A tyrosine on a short helix is the landmark of this site on the bacterial enzyme 2,3,4,5-tetrahydropyridine-2,6-dicarboxylate N-acetyltransferase. A 92-residue minibinder meets the site mainly through its first and fourth helices. Every structure and outcome here is a model's prediction, with no experiment behind it.

Target sequence, possibly one domain of the enzyme: MPERAIHGLFKRALQTLARVAPGAKSLRVTLHRWRGVTIGEGAWIGYDVILETSRPHLVRIGARSVISIRAMFVAHFRGAEGITVEDDVFIGPGAIILPNVTIGRGAVVTAGSVVSSSVPPMTVVQGNPARPIAMCGVTLAGDHTLAAFYRSLRPIKKAPRAER

Starting binder: HSSDDDEDDKNFDEVVHALIKIQLSIEAGESKKTVEELKKLISELIDKASKSGLVTASQVSALRAALSAAKSEGDLINVIKRFIRFLQENAN

A model of the two together, with the target as the first chain:
């Protein structure tokens, strides 16, 4: 087989293995790092997650961030600058992250949301397209209590546009 | 007038905060309540939002119909997402 075809088969095999391999913080993370994904310390990669099948180097995942089961990152569209997930981000189950997005530190993407625009730090986003619904004062992706996270939530009345 | 605006802000915050808490608890697998118990809580929040003028009569009807038809936690999350969207749209 041509060298490029062999290289493509290798990358596809690693992605397939990483989807089902055990060890959400260990083997699964290691397999994605071997594919070329940048993954910070302590990150948690859920079962059946897709981190860009063909151009894994376009994906960066910050420290302690949680990528929940069946989330999908799609970064390979023409002209794509990739996807950056900062530290302490929580990506909910089944969320879809589209190209050219930065998800700021401590942000929360609720389950099933489709993120097509960058998310500010410490912001909870929801829907398709995902939009801010609250700010948070402490991170959800952490070892502290859910009660502290819930107490820190501040609902947002408006999209972040001119209120004046 | 400004005391009325403060009360509306508090009601919006309380309803949305409670809705987000219910939703994220379900998504995290940490809800200890049955679907029927959750329906009751969401119904109470619809009532509060209606009495506070945070949602229109037609939005209330749509939410109550969707809540009545809900059979799973997934259905309830969809109702909550729709409810939050209405609340935000009306606040702008």
């Amino acid at each position: 087989m041509p060298e490029r075809a062999i290289h493509g088969l290798f990358k596809r095999a690693l992605q397939t293995l990483a989807r089902v391999a055990p060890g959400a913080k260990s083997l699964r993370v290691t397999l994605h790092r071997w594919r070329g994904v940048t993954i910070g310390e302590g990150a948690w990669i859920g079962y059946d997650v897709i981190l860009e099948t063909s151009r894994p180097h376009l994906v960066r995942i910050g420290a302690r961030s949680v990528i929940s089961i069946r989330a999908m990152f799609v970064a390979h569209f023409r002209g794509a600058e990739g996807i950056t997930v900062e530290d302490d981000v929580f990506i909910g189950p089944g969320a879809i992250i589209l190209p050219n997005v930065t998800i700021g530190r401590g942000a929360v993407v609720t389950a099933g949301s489709v993120v097509s625009s960058s998310v500010p730090p410490m912001t909870v986003v929801q829907g398709n397209p995902a939009r801010p619904i609250a700010m948070c004062g402490v991170t959800l992706a952490g070892d502290h209590t859910l009660a502290a996270f819930y107490r820190s939530l501040r609902p947002i009345k408006k999209a972040p546009r001119a209120e004046r | 007038h400004s005391s009325d605006d403060d009360e509306d802000d508090k009601n919006f915050d309380e309803v949305v905060h409670a809705l987000i808490k219910i939703q994220l608890s379900i998504e995290a697998g940490e809800s200890k309540k049955t679907v029927e118990e959750l329906k009751k809580l969401i119904s109470e929040l619809i009532d509060k939002a209606s009495k506070s003028g945070l949602v229109t009569a037609s939005q209330v009807s749509a939410l109550r119909a969707a809540l009545s038809a809900a059979k799973s936690e997934g259905d309830l999350i969809n109702v909550i997402k729709r409810f939050i969207r209405f609340l935000q749209e009306n606040a702008n």

Each step makes substitutions in the best binder so far, the incumbent, and is compared with it.

Q: What does N92D do at the binder's C-terminus, where Asn92 rests against the target's Lys158?

A: Predicted binding is about the same, so the incumbent stays. Aspartate only grazes the target's Lys157 and Lys158. The charges are complementary, but a chain end may be too mobile to hold a salt bridge.

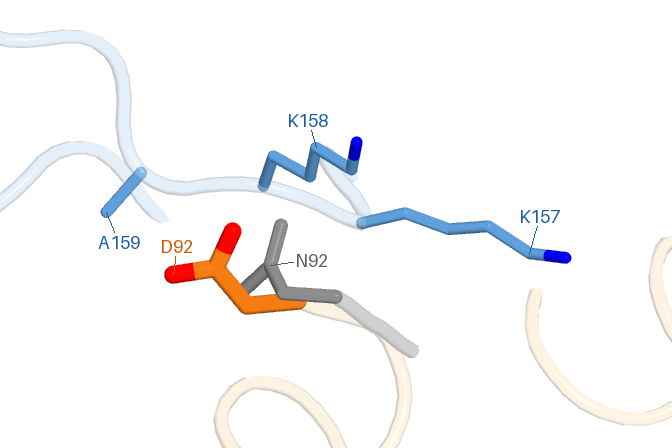
N92D beside the target's Lys157, Lys158 and Ala159, with the old side chain gray, the new one orange and target residues blue. Only one of the repeated predictions is pictured each time, with dashes for its possible hydrogen bonds; the description keeps to bonds found in a majority of the models.

Q: Phe12, on the binder's first helix, lies against the target's Ile156 and Lys157. How does F12I fare?

A: It is a poorer predicted binder and is dropped. Isoleucine makes no lasting contact with the target. Though still hydrophobic, it probably lacks the reach of an aromatic ring.

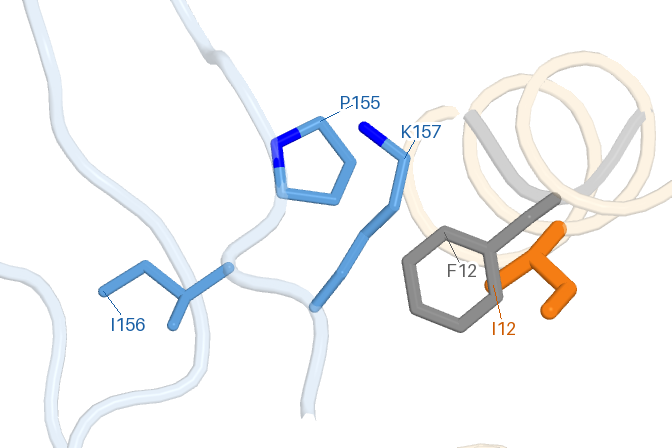
F12I with the target's Pro155, Ile156 and Lys157.

Q: Further along that helix, Leu24 touches the target's Phe149 and Tyr150, while Glu27 meets its Thr110 and Ala111 and hydrogen-bonds to the Ala111 backbone. What follows from L24K+E27T?

A: The variant is far less likely to bind, by the model, and is set aside. No reliable bound arrangement emerges. A charge among aromatic rings could be costly, as could shortening the glutamate, but this step cannot separate the two.

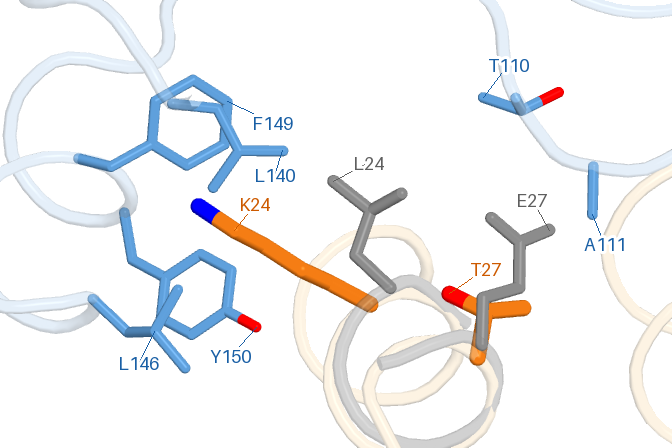
L24K+E27T laid onto the incumbent's pose, with the target's Thr110, Ala111, Phe149 and Tyr150.

Q: What about F12W, replacing the binder's phenylalanine that lies on the target's Ile156 and Lys157?

A: This is predicted to improve binding, and it becomes the incumbent. Tryptophan keeps both contacts and adds the target's Pro155, although the binder's Ile84 loses its packing against the target's Ile133. The broader ring system likely covers more of the nonpolar surface that proline, isoleucine and the lysine's carbon chain offer.

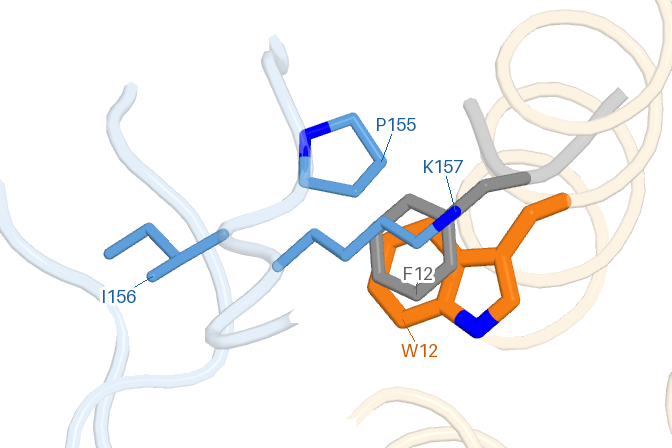
F12W with the target's Pro155, Ile156 and Lys157.

Q: In the binder's first helix, Asp5 has no persistent target contact, and Leu24 now sits against the target's Val108 and Phe149. What does D5V+L24Q do?

A: Predicted binding is severely impaired, and neither substitution is kept. The model cannot place the binder with confidence. Suspicion falls on the polar amide at position 24, since position 5 contributes no steady contact, but both change together.

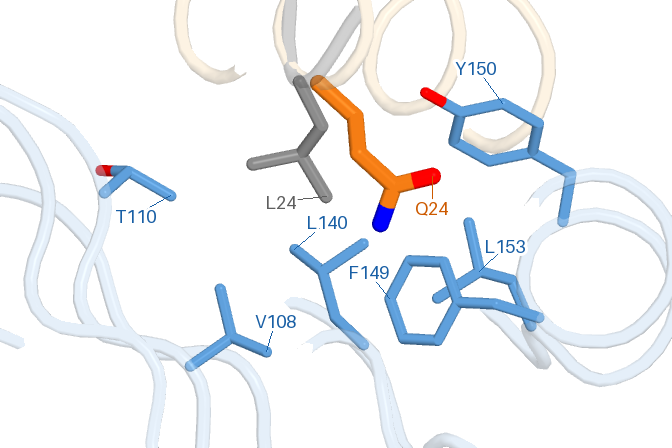
L24Q laid onto the incumbent's pose, with the target's Val108, Phe149 and Tyr150 among its neighbors.

Q: Ile84, on the binder's fourth helix, only brushes the target's Gln126 and Ile133. Does I84D matter?

A: The result is a poorer predicted binder, which is discarded. Aspartate brushes the same two residues, so the contacts do not explain the loss. An unpaired charge at a partly sheltered position, or aspartate's low helix propensity, may be responsible.

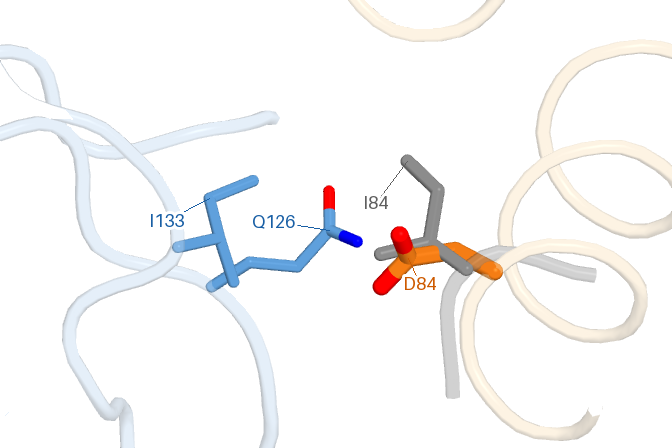
I84D with the target's Gln126 and Ile133.

Q: The binder's Glu27 touches the target's Pro93, Thr110 and Ala111, and its Lys81, on the fourth helix, touches the target's Gln126. Both hydrogen-bond to the target's Ala111 backbone. How does E27P+K81G turn out?

A: It is predicted to impair binding, so the incumbent stands. Proline retains only Pro93, glycine hardly reaches Gln126, and both bonds to Ala111 vanish. The binder's Gln23 also loses its hydrogen bond to Gln126. Its Leu24 trades the target's Val108 for Tyr150, and its Ile84 regains the target's Ile133. The lost hydrogen bonds plausibly outweigh these gains, and both new residues tend to destabilize helices.

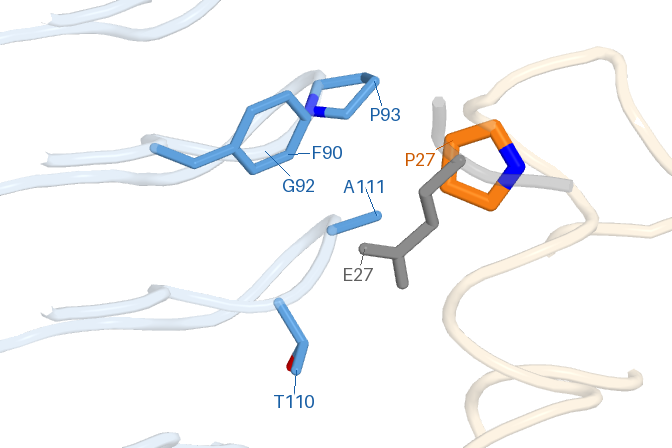
E27P with the target's Pro93, Thr110 and Ala111 among its neighbors.

Q: And K81Q, at the binder lysine that bonds to the target's Ala111 backbone and leans on its Gln126?

A: By the model, this design is more likely to bind, and it takes over as incumbent. Glutamine preserves both interactions and adds a hydrogen bond to Gln126. A neutral amide can both donate and accept hydrogen bonds, and is probably cheaper to shield from water than a charged amine.

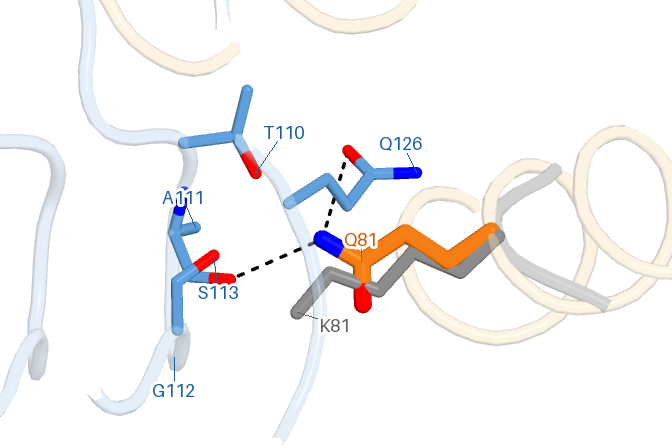
K81Q with the target's Thr110, Ala111, Gly112, Ser113 and Gln126.

Q: Val16, on the binder's first helix, touches the target's Pro155, while Arg85, on the fourth, has no steady partner on the target. What comes of V16M+R85D?

A: The pair makes a better predicted binder, and both are carried forward. Methionine still rests on Pro155, and aspartate forms a salt bridge with the target's Arg131. Turning like charges into opposite ones is an attractive explanation, but methionine's flexibility and greater helix propensity could also contribute.

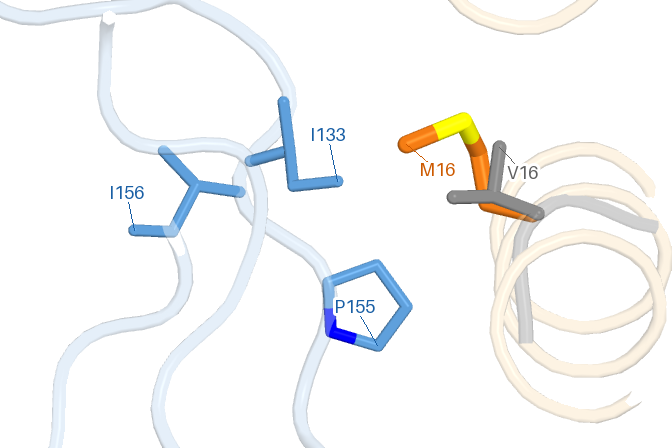
V16M with the target's Ile133, Pro155 and Ile156.

Q: With the binder's Met16 on the target's Pro155 and its Asp85 paired with the target's Arg131, what does M16L+D85E do?

A: Binding is predicted to be impaired, and Met16 and Asp85 remain. Leucine still meets Pro155, but glutamate holds no steady target contact, and the binder's Gln88 loses its hydrogen bond to the target's Pro132 backbone. The salt bridge seems to depend on length as well as charge, though leucine may share the blame.

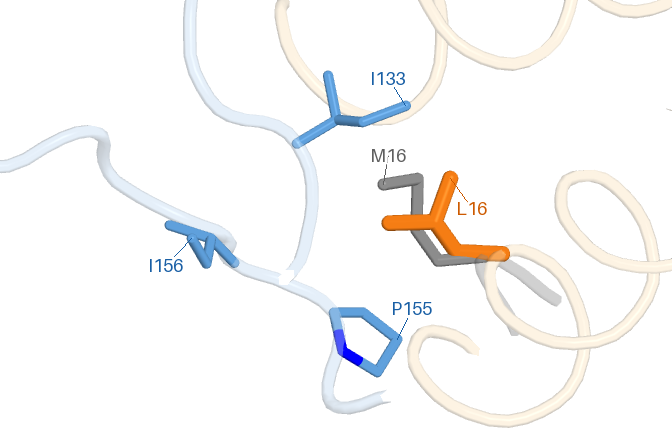
M16L with the target's Ile133, Pro155 and Ile156.

Q: Asp13, on the binder's first helix, just skims the target's Pro155. What is the effect of D13N?

A: The design is about as likely to bind as before, by the model, and is not adopted. Asparagine skims Pro155 in the same way, suggesting that this peripheral charge matters little.

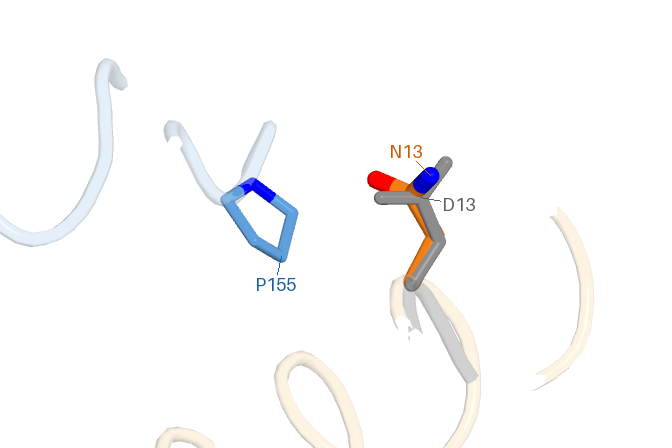
D13N with the target's Pro155.

Q: The binder's Lys21 lies against the target's Tyr150, and its Leu24 against the target's Val108 and Phe149. How does K21R+L24K compare?

A: It is a far poorer predicted binder, and the incumbent is retained. No convincing complex is modelled. Arginine for lysine is conservative, so the likelier cause is the charge at position 24, shared with the earlier L24K+E27T variant.

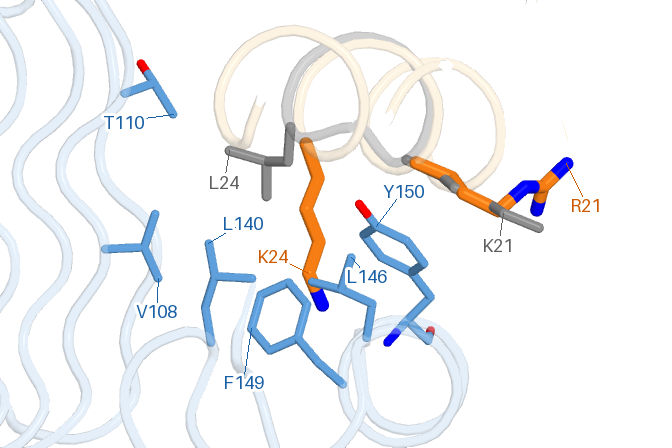
K21R+L24K laid onto the incumbent's pose, with the target's Val108, Phe149 and Tyr150 among the residues drawn.

Q: What happens with L24Q alone, at the binder leucine touching the target's Val108 and Phe149?

A: It is predicted to impair binding greatly and is rejected. Again the model finds no dependable placement. This step isolates position 24: even an uncharged polar residue of similar size is enough to disrupt the modelled complex. The patch appears to need a well-fitting hydrocarbon side chain.

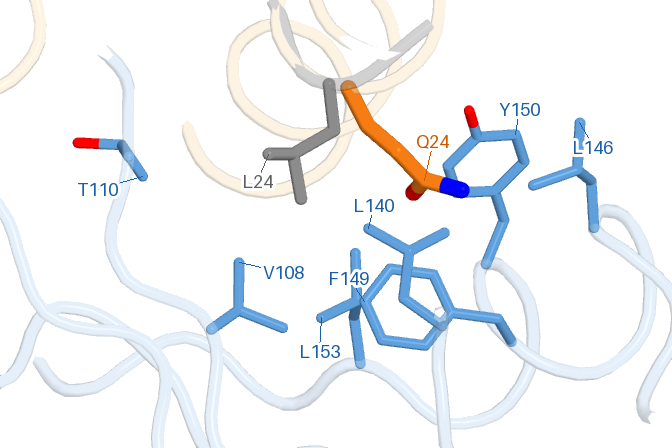
L24Q laid onto the incumbent's pose, with the target's Val108, Leu140, Phe149 and Tyr150 among the residues drawn.

Q: The binder's Trp12 covers the target's Pro155, Ile156 and Lys157, and its Asp85 pairs with the target's Arg131. Where does W12Q+D85R lead?

A: The model rates it less likely to bind, so it goes no further. Glutamine touches Lys157 and hydrogen-bonds to its backbone, but gives up Pro155 and Ile156. Arginine has no lasting target contact. One new hydrogen bond apparently cannot repay the combined loss of aromatic packing and a salt bridge.

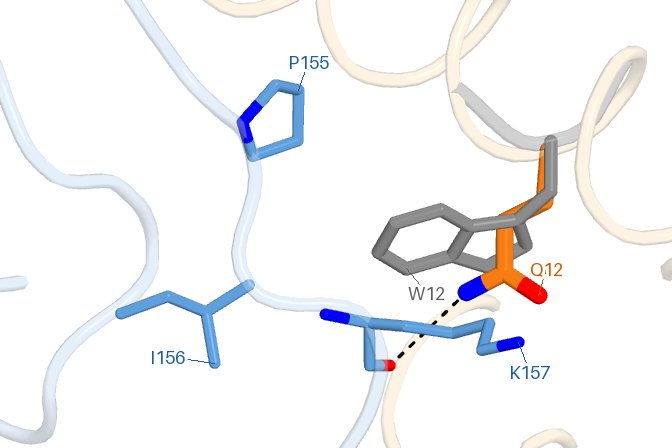
W12Q with the target's Pro155, Ile156 and Lys157.

Q: Near the end of the binder's first helix, Ser25 has a backbone hydrogen bond with the target's Tyr150, and Ala28 scarcely reaches the target's Phe90. What does S25D+A28I bring?

A: This variant is a better predicted binder and becomes the incumbent. Aspartate keeps the backbone bond, adds another hydrogen bond to Tyr150 and packs against it. Isoleucine reaches the target's Phe90, Leu140 and Leu146. The binder's His17, Lys21 and Leu24 also gain contacts with Tyr150, while its Gln81 loses the hydrogen bond to the target's Gln126. Filling a hydrophobic hollow and surrounding the tyrosine could each help, and their shares are unknown.

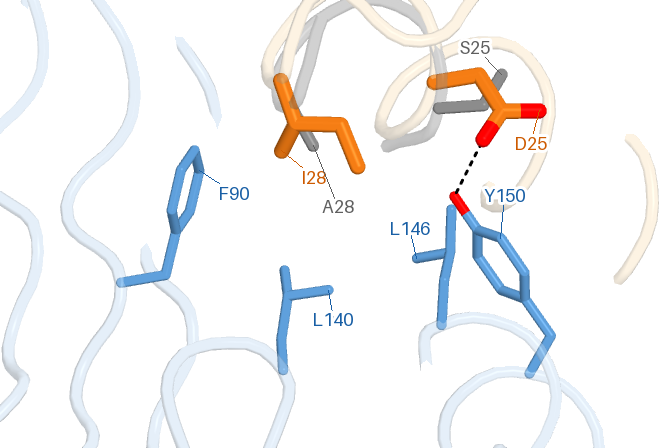
S25D+A28I with the target's Phe90, Leu140, Leu146 and Tyr150.

Q: The binder's Lys21 now both touches the target's Tyr150 and has a backbone hydrogen bond with it, while its Leu24 contacts the target's Val108, Phe149 and Tyr150. What about K21S+L24W?

A: The variant is much less likely to bind, by the model, and is not kept. Serine preserves the Tyr150 interactions, and tryptophan adds the target's Phe90 and Leu140 to leucine's partners, while the binder's Glu27 loses the target's Pro93. These contacts do not account for so large a drop. Tryptophan may crowd a space suited to leucine, though an effect of serine cannot be excluded.

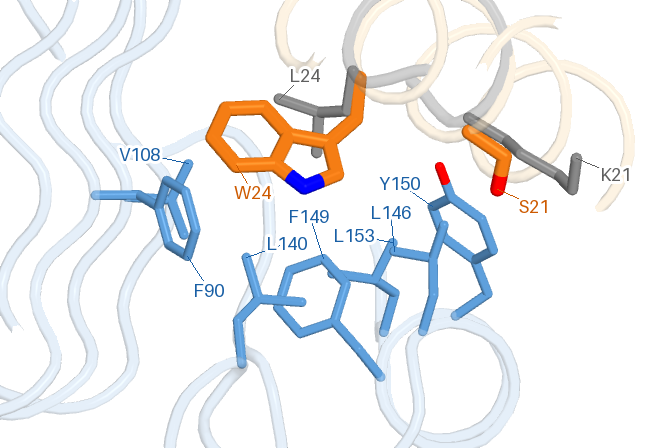
K21S+L24W with the target's Phe90, Val108, Leu140, Phe149 and Tyr150 among the residues drawn.

The best design overall carries F12W+V16M+S25D+A28I+K81Q+R85D and is a far better predicted binder than the start, with a confidently modelled interface.

Final binder: HSSDDDEDDKNWDEVMHALIKIQLDIEIGESKKTVEELKKLISELIDKASKSGLVTASQVSALRAALSAAKSEGDLINVIQRFIDFLQENAN

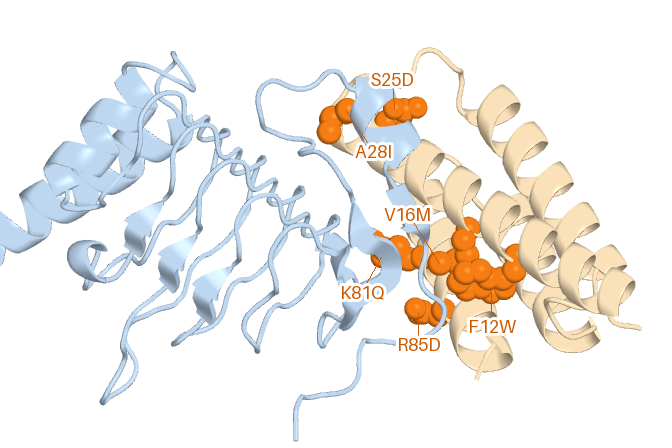
The final complex, with the target pale blue, the binder pale orange and the side chains that differ from the start as orange spheres.

Q: What does this target want from a binder?

A: The predictions favor leucine at binder position 24, against the target's Val108, Phe149 and Tyr150, and a large aromatic at position 12, with tryptophan the best tried, across the target's Pro155 to Lys157. They also favor two pairs, each judged only together. One is Ile28 by the target's Phe90, Leu140 and Leu146, with Asp25 on its Tyr150. The other is Met16 on the target's Pro155, with Asp85 facing its Arg131.

Binder positions 27 and 81 appear to need polar side chains long enough to reach the target's Ala111 backbone, with glutamate retained at 27 and glutamine preferred to lysine at 81. The binder's Asp9, His17, Ile20, Gln23 and Gln88 also support the modelled interface, but are never varied.

The predictions argue most strongly against polar, charged or oversized residues at binder position 24. They also disfavor isoleucine at 12 and aspartate at 84 and, from paired substitutions, glutamine at 12, proline at 27, glycine at 81, and glutamate or arginine at 85.